Q: What surface does this minibinder cover on its target, ribosome-binding factor A from Actinomycetota?

The target sequence: MTRPERMRRVDEAVKQVLSETIPTLKDPRIGFVTVTAVETTRDLDHAKVWLSVFGSDRQREQTLAALEGASGVLQARINRDLKLRRTPHLEFVHDRAVAHGVRMTHLIDELTPPDEPEAEDDDRTP

The starting binder, 89 residues long: GNEEILEEIKELIKEQEEDFLEKMKDPEFPKEFYDMVMEIFKKVNERLDAIDPESENFEEELGDVIYEFRKEGEKALSRLIELLEERRQ

In silico complex, binder last:
């Protein structure tokens, strides 16, 4: 069964609030980042936030740590702007599909690995 | 104080710029993305240099610079993703 239309609207609204709020955070260790997808549970208890982060592994780790540290500010903005029945706890996850897409394209051009997993990555249109 | 805060931010931005330049040695990155990011760093460095740490508006001015830097960075990254997806078809 596909996700209800209402849950897709919740996911998009949360994504929009996060995309507008992250640039306002004062922590300079946050690098170049974009929110690629949000998946909110139906009971509004949790939201998984997929991020694409540009830079070295160190810059990615710093960005994720800074966003985790700012989760209270981000939740407060979600609560203020969306007025959901419950404000979800946020889990920030690096969107490996985008990072792997660049790496996989490069590897495919030079090599064609036969053990590539058959993952259903929908990174075509995050 | 404010001067120390400003110097710390300038140093962090410089580290990010250096990491970017190293990463962009890979010719797989589109020239359009490189140009966007170089302009972003040029602008943020110019704006940081223009901030007076003794200004009564220091916090607001610094916040505006960081905000624009992040907004431009998000746009560049989103554009990169689009360019790479177009290459994949």
């Amino acid at each position: 069964m596909t996700r209800p239309e209402r849950m897709r609207r919740v996911d998009e609204a949360v994504k929009q609030v996060l995309s507008e709020t992250i640039p306002t955070l004062k922590d300079p260790r946050i690098g170049f980042v974009t929110v690629t997808a949000v998946e909110t549970t139906r009971d509004l208890d949790h939201a998984k936030v997929w991020l694409s982060v540009f830079g070295s592994d160190r810059q990615r780790e710093q960005t994720l740590a800074a966003l985790e540290g700012a989760s209270g500010v981000l939740q407060a903005r979600i609560n203020r702007d969306l007025k959901l029945r419950r404000t979800p706890h946020l889990e920030f996850v690096h969107d490996r599909a985008v990072a792997h897409g660049v790496r996989m394209t490069h590897l495919i051009d030079e090599l064609t690995p036969p053990d590539e997993p058959e993952a259903e990555d929908d990174d075509r249109t995050p | 104080g404010n001067e120390e805060i400003l110097e710390e931010i300038k140093e962090l931005i410089k580290e990010q710029e250096e990491d970017f330049l190293e990463k962009m040695k890979d010719p797989e990155f589109p020239k359009e993305f490189y140009d966007m990011v170089m302009e972003i760093f040029k602008k943020v460095n110019e704006r940081l240099d223009a901030i007076d740490p003794e200004s009564e508006n220091f916090e607001e001015e610094l916040g505006d610079v960081i905000y624009e830097f992040r907004k431009e960075g998000e746009k560049a990254l989103s554009r990169l993703i689009e360019l790479l997806e177009e290459r994949r078809q």

A: Its three helices cover a patch of target loops, strands and neighbouring helices. The loops present Pro28, Phe32 and Phe54, while the strands supply Val33, Thr34, Ser52 and Val53. None of these binders has been made or tested; all structures and outcomes are computed.

Q: Each step edits the best binder so far, the parent sequence. Would L77Y make the binder better?

A: Probably not; it looks far worse. Leu77, on the binder's third helix, nestles against target Val33, Thr34, Ser52, Val53 and Phe54. With tyrosine, no reliable binding arrangement emerges. The large ring may not fit there.

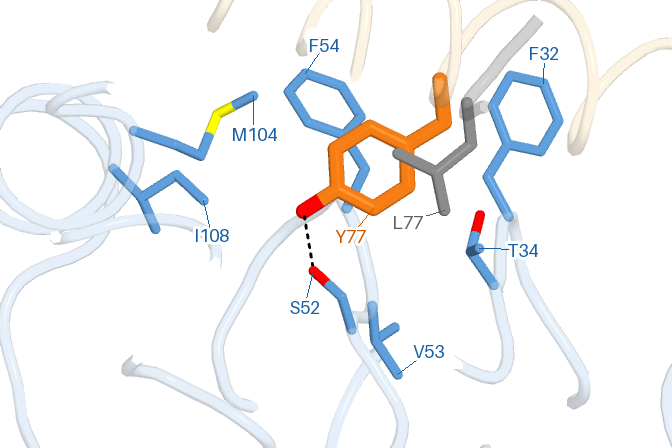
L77Y near target Thr34, Ser52 and Phe54, with the old side chain gray, the new one orange and target residues blue. Dashes in these pictures mark polar contacts in a single prediction; a bond that most other predictions lack is treated as absent in the text.

Q: What's the verdict on L77S?

A: Unfavourable, with much weaker predicted binding. Again the binder cannot be placed with confidence. Small, polar serine presumably gives up the nonpolar contact that leucine makes across the target's strands.

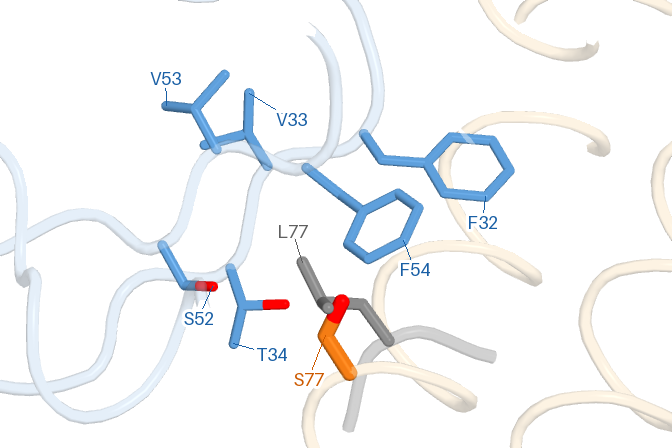
L77S beside target Val33, Thr34, Ser52 and Phe54.

Q: Does K23I improve binding to the target?

A: Yes, the predicted gain is large. On the first helix, isoleucine touches target Phe54 and Gly55, as lysine does. Around it, binder Phe20 gains target Phe32 and Gly55, and binder Met24 reaches Phe54, though binder Val37 loses Phe32. Better packing nearby may contribute. K23I enters the parent sequence.

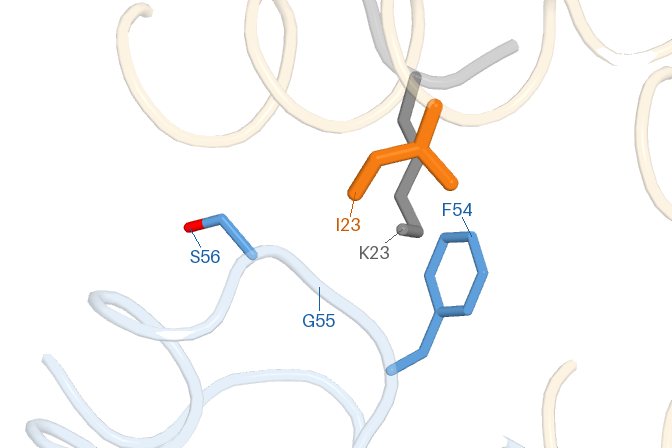
K23I with target Phe54, Gly55 and Ser56.

Q: Is the F20H variant predicted to strengthen or weaken binding?

A: Predicted to strengthen it. This first-helix histidine keeps phenylalanine's contacts with target Phe32 and Phe54 but drops Gly55 and Gln59. Binder Asp19 gains a hydrogen bond to the backbone of target Ser56, and binder Val37 returns to Phe32. The smaller ring may let its neighbours settle closer. F20H is carried forward.

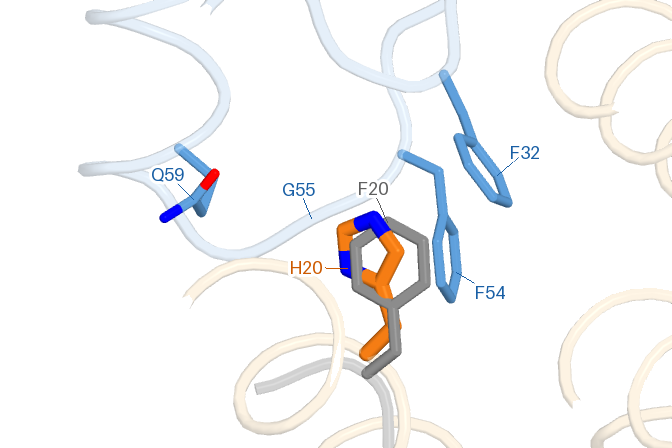
F20H among target Phe32, Phe54, Gly55 and Gln59.

Q: Is I40T a help, a hindrance, or neither?

A: Neither, really, as modelled. Both isoleucine and threonine reach target Phe32 from the second helix. Their similar branching may be enough to preserve that contact. The parent sequence keeps Ile40.

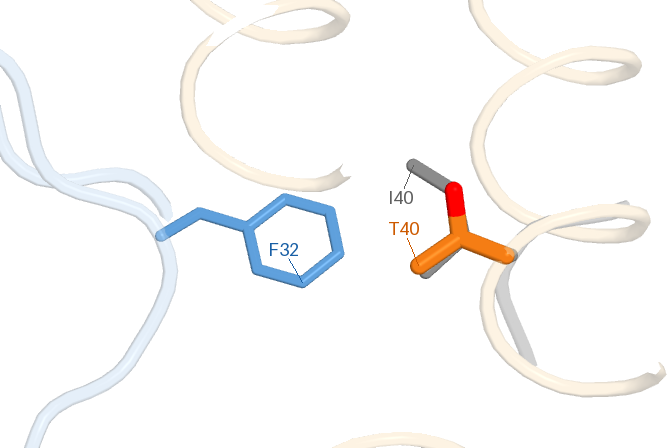
I40T next to target Phe32.

Q: Gain, loss or no change from I81F?

A: A predicted loss. Ile81, on the binder's third helix, rests on target Val98, and phenylalanine adds Ser52 and Val102. But binder Phe29, Leu77 and Leu80 lose target Val102, Val53 and Phe54, respectively. The ring seems to win its contacts at the expense of others, so Ile81 stays.

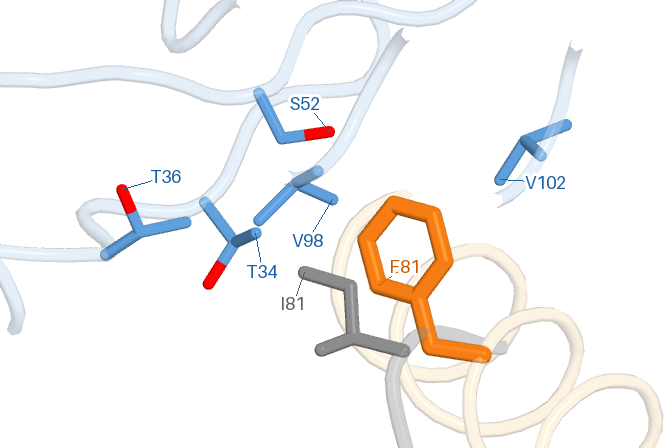
I81F with target Ser52, Val98 and Val102.

Q: Would L77M make the binder better?

A: Probably not; it looks worse. Methionine keeps leucine's partners and adds target Phe32, while binder Leu80 loses target Phe54. Both side chains are nonpolar, which suggests that leucine's compact, branched shape matters too.

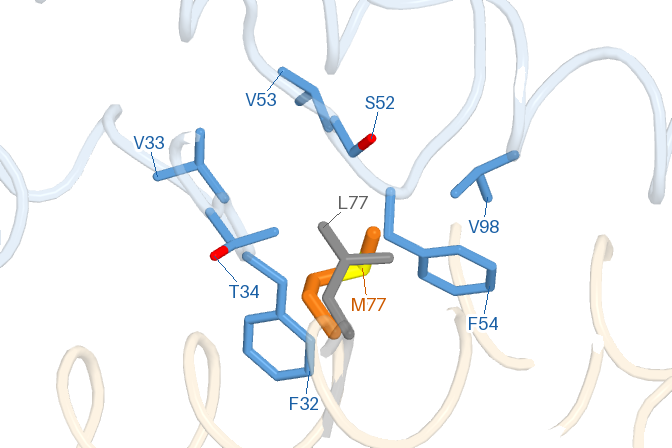
L77M near target Phe32, Val33, Ser52 and Phe54.

Q: What's the verdict on F33Y?

A: Unfavourable, with far weaker binding expected. Either ring meets target Phe54 from the second helix, but with tyrosine the binder shifts, its Leu12 losing target Arg29 and its Met24 losing Phe54. The added hydroxyl may be hard to accommodate in this nonpolar cluster.

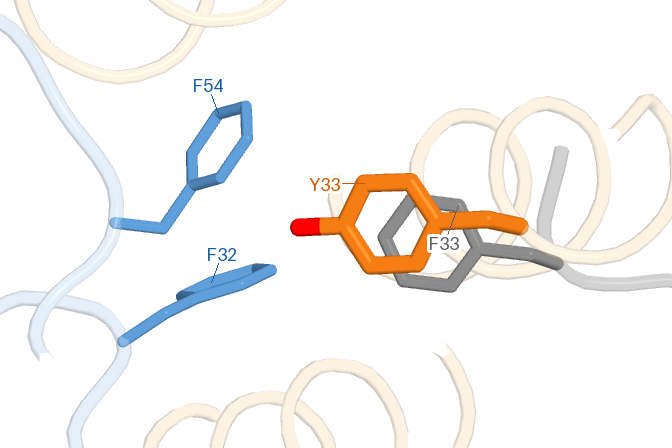
F33Y beside target Phe32 and Phe54.

Q: Does L77H improve binding?

A: No, predicted binding is much worse. Histidine forms hydrogen bonds to the backbone and side chain of target Ser52 but lacks leucine's contact with Val53. Those bonds probably fail to repay the cost of burying a polar ring.

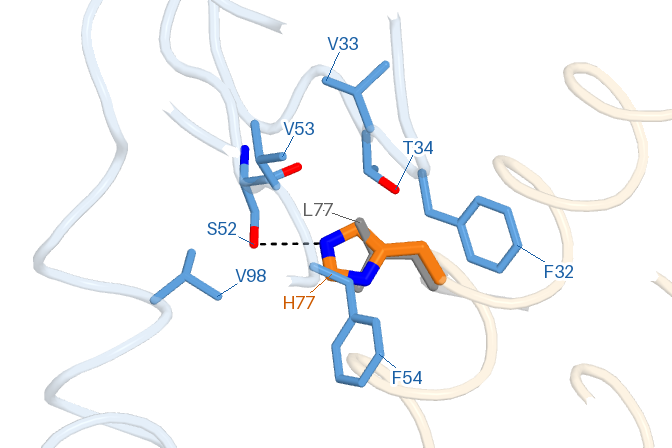
L77H with target Thr34, Ser52, Val53 and Phe54.

Q: Is R70W predicted to strengthen or weaken binding?

A: Neither; predicted binding stays about the same. Arg70, on the binder's third helix, touches target Ile22, Pro23 and Ile30 and hydrogen-bonds to the backbone of Leu25 and Asp27. Tryptophan trades those bonds for contact with target Val33, while binder Ile66 gains target Asp27 and Pro28. The changes may cancel, and the edit is not kept.

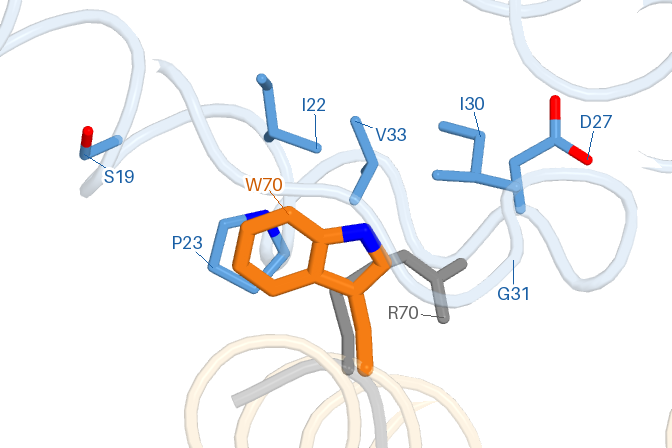
R70W among target Ile22, Pro23, Ile30 and Val33.

Q: Does G73A help, hinder, or do neither?

A: It is predicted to hinder greatly. Gly73, on the binder's third helix, only grazes target Phe32. Alanine presses against that ring, the binder moves, and its Met24 and Leu80 lose target Phe54. Even a methyl group appears too large for this gap.

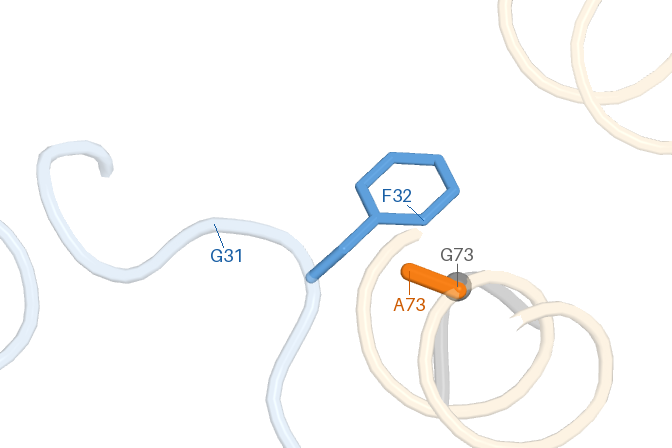
G73A opposite target Gly31 and Phe32.

Q: Gain, loss or no change from L12F?

A: A large predicted loss. Leu12, on the binder's first helix, lies against target Pro28 and Arg29. Phenylalanine may crowd that loop, but the variant has no dependable modelled placement to show the cause.

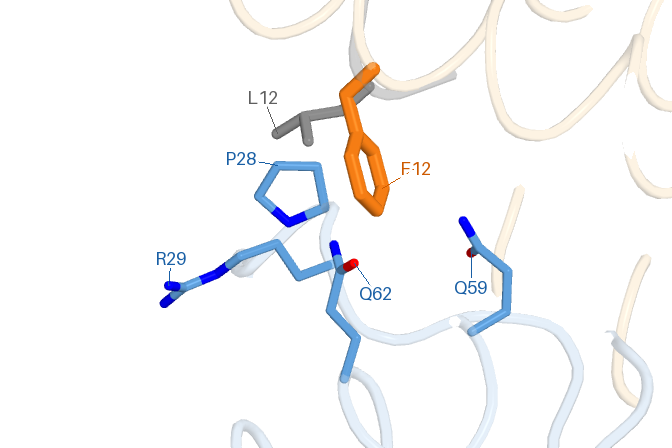
L12F overlaid on the parent sequence's pose, near target Pro28 and Arg29.

Q: Would I23K, restoring the lysine, make the binder better?

A: Probably not; it looks unchanged. Isoleucine now touches target Phe54, Gly55 and Ser56, and lysine keeps Phe54 and Gly55. The contacts don't explain why reversing a large gain costs so little. The binder now carries His20, so the value of isoleucine may depend on its neighbours. Ile23 stays.

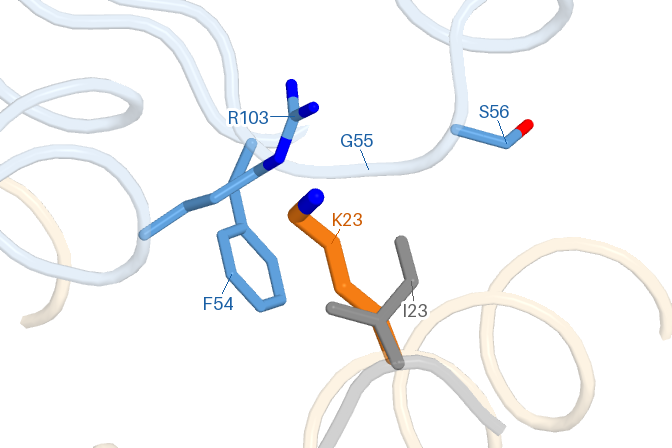
I23K with target Phe54, Gly55 and Ser56.

Q: What's the verdict on Y67H?

A: Unfavourable, with weaker computed binding. Both rings reach target Pro23 and Thr24 from the third helix. Histidine adds a hydrogen bond to the Pro23 backbone, and binder Phe29 gains target Met104, so the contacts leave the decline unexplained. Perhaps tyrosine's broader ring covers the patch better.

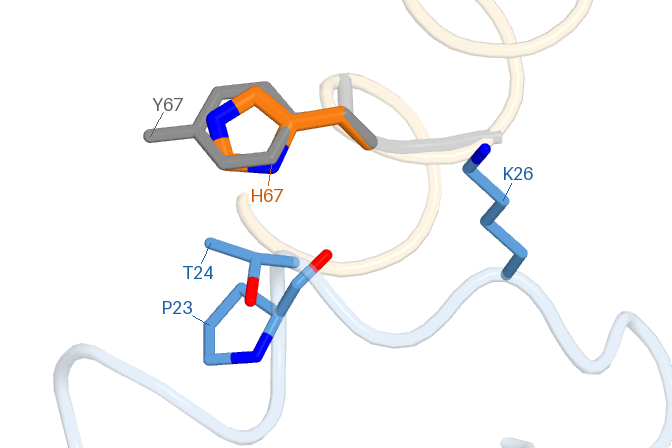
Y67H beside target Pro23, Thr24 and Lys26.

Q: Does R88N improve binding?

A: No, it's predicted to be roughly neutral. Near the end of the third helix, neither residue holds a consistent target contact at this step. Binder Met24 loses target Phe54 without evident cost. The parent sequence retains Arg88.

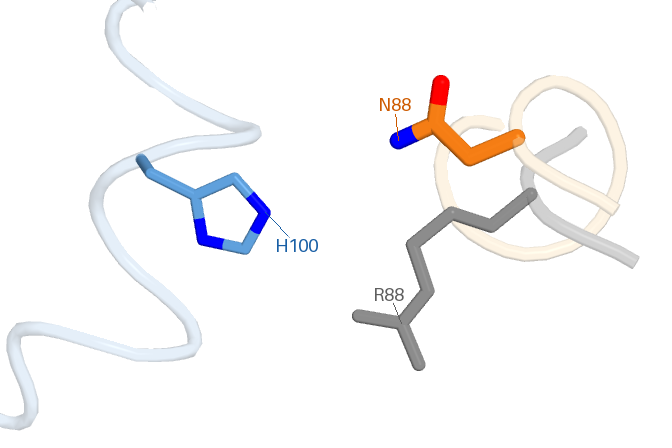
R88N with target His100.

Q: Is the L77F variant predicted to strengthen or weaken binding?

A: Predicted to weaken it sharply. Phenylalanine keeps target Ser52, Val53 and Phe54 but loses Val33 and Thr34. Binder Met24 and Phe29 also lose target Phe54 and Val102, respectively, and a new salt bridge from binder Glu15 to target Arg58 does not compensate. A flat ring apparently cannot follow this surface as leucine does.

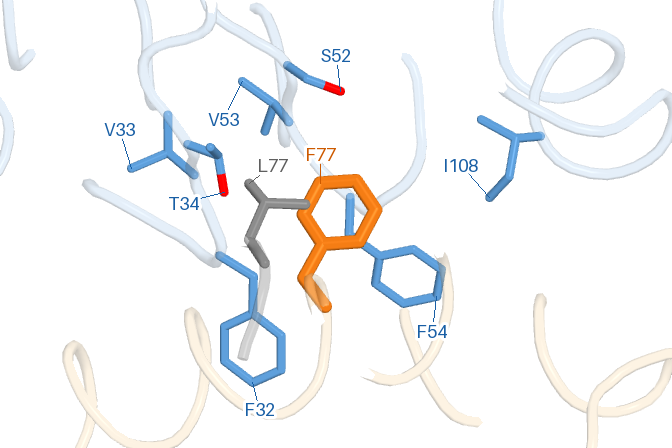
L77F near target Val33, Thr34, Ser52 and Phe54.

Q: Is R70S a help, a hindrance, or neither?

A: A help, by prediction. Serine keeps only target Pro23, giving up arginine's contacts with Ile22 and Ile30 and its backbone hydrogen bonds. Binder Ile66 gains target Asp27 and Pro28, and binder Tyr67 gains target Lys26, although binder Leu12 and Phe29 lose target Arg29 and Val102. A small residue may let the helix settle against the loop; tryptophan brings the same Ile66 contacts without a gain, so those alone seem insufficient. R70S joins the parent sequence.

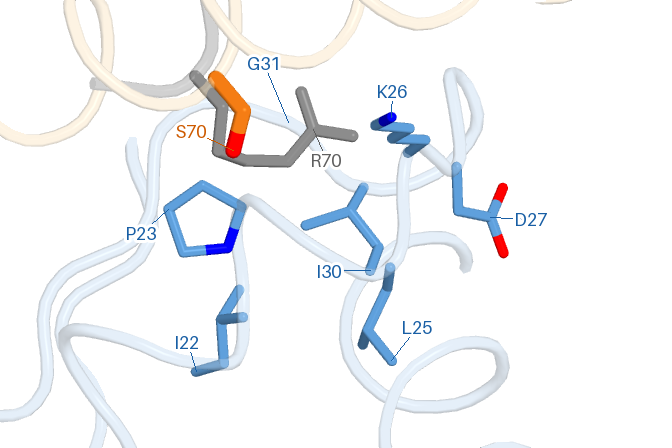
R70S among target Pro23, Leu25, Lys26 and Asp27.

Q: Gain, loss or no change from G63D?

A: A predicted loss. Gly63, on the binder's third helix, just brushes target Lys26. Aspartate leans on that lysine without a modelled salt bridge, and binder Tyr67 loses its contact there. Despite the opposite charges, aspartate may displace a more useful interaction.

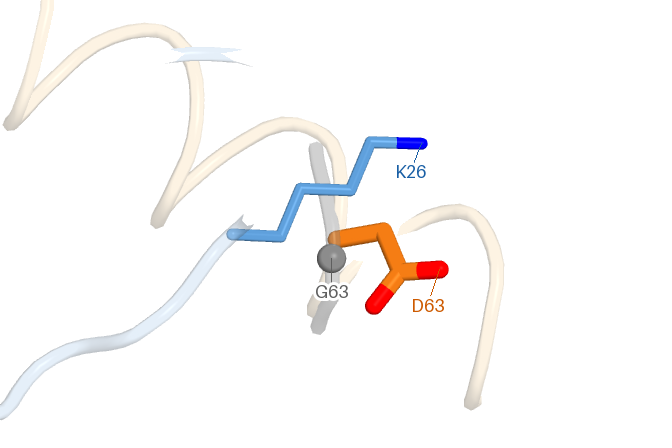
G63D next to target Lys26.

Q: Would Q16L make the binder better?

A: Probably not; it looks far worse. Gln16, on the binder's first helix, hydrogen-bonds to the backbone of target Pro28. Leucine's side chain cannot, and the binder's position becomes uncertain, suggesting that this bond helps anchor it.

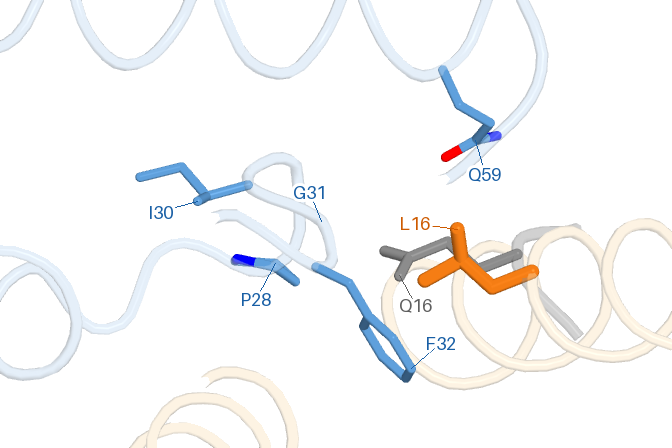
Q16L overlaid on the parent sequence's pose, near target Pro28, Ile30 and Gly31.

Q: Which design ranks best overall?

A: The one carrying F20H/K23I/R70S. It is predicted to bind far better than the start, with a confidently modelled interface.

Its sequence: GNEEILEEIKELIKEQEEDHLEIMKDPEFPKEFYDMVMEIFKKVNERLDAIDPESENFEEELGDVIYEFSKEGEKALSRLIELLEERRQ

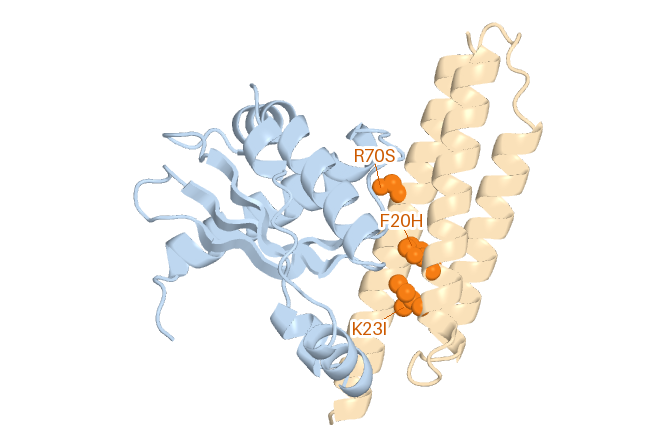
The final complex, target pale blue and binder pale orange, with the F20H/K23I/R70S side chains as orange spheres.

Q: What does this target want from a binder?

A: The predictions favour close nonpolar packing around target Phe32 and Phe54. Binder Val37, Ile40, Phe41 and Phe69 surround the former; Ile23, Met24, Phe29, Phe33 and Leu80 surround the latter; and His20 touches both. Histidine is preferred to phenylalanine at binder position 20, and with it present, position 23 accepts isoleucine or lysine. Against the target's strands, binder Leu77 beats every smaller, longer or aromatic replacement tried.

Along the target's stretch from Pro23 to Pro28, the predictions favour binder Leu12 and Tyr67 for packing, Gln16 for its hydrogen bond, and a small serine at position 70. Binder positions 40 and 88 tolerate threonine and asparagine, respectively.

They disfavour alanine at binder Gly73, aspartate at Gly63, phenylalanine at Leu12 or Ile81, and a hydroxyl on Phe33. On this surface, an added contact or hydrogen bond seems worth having only when the surrounding fit survives.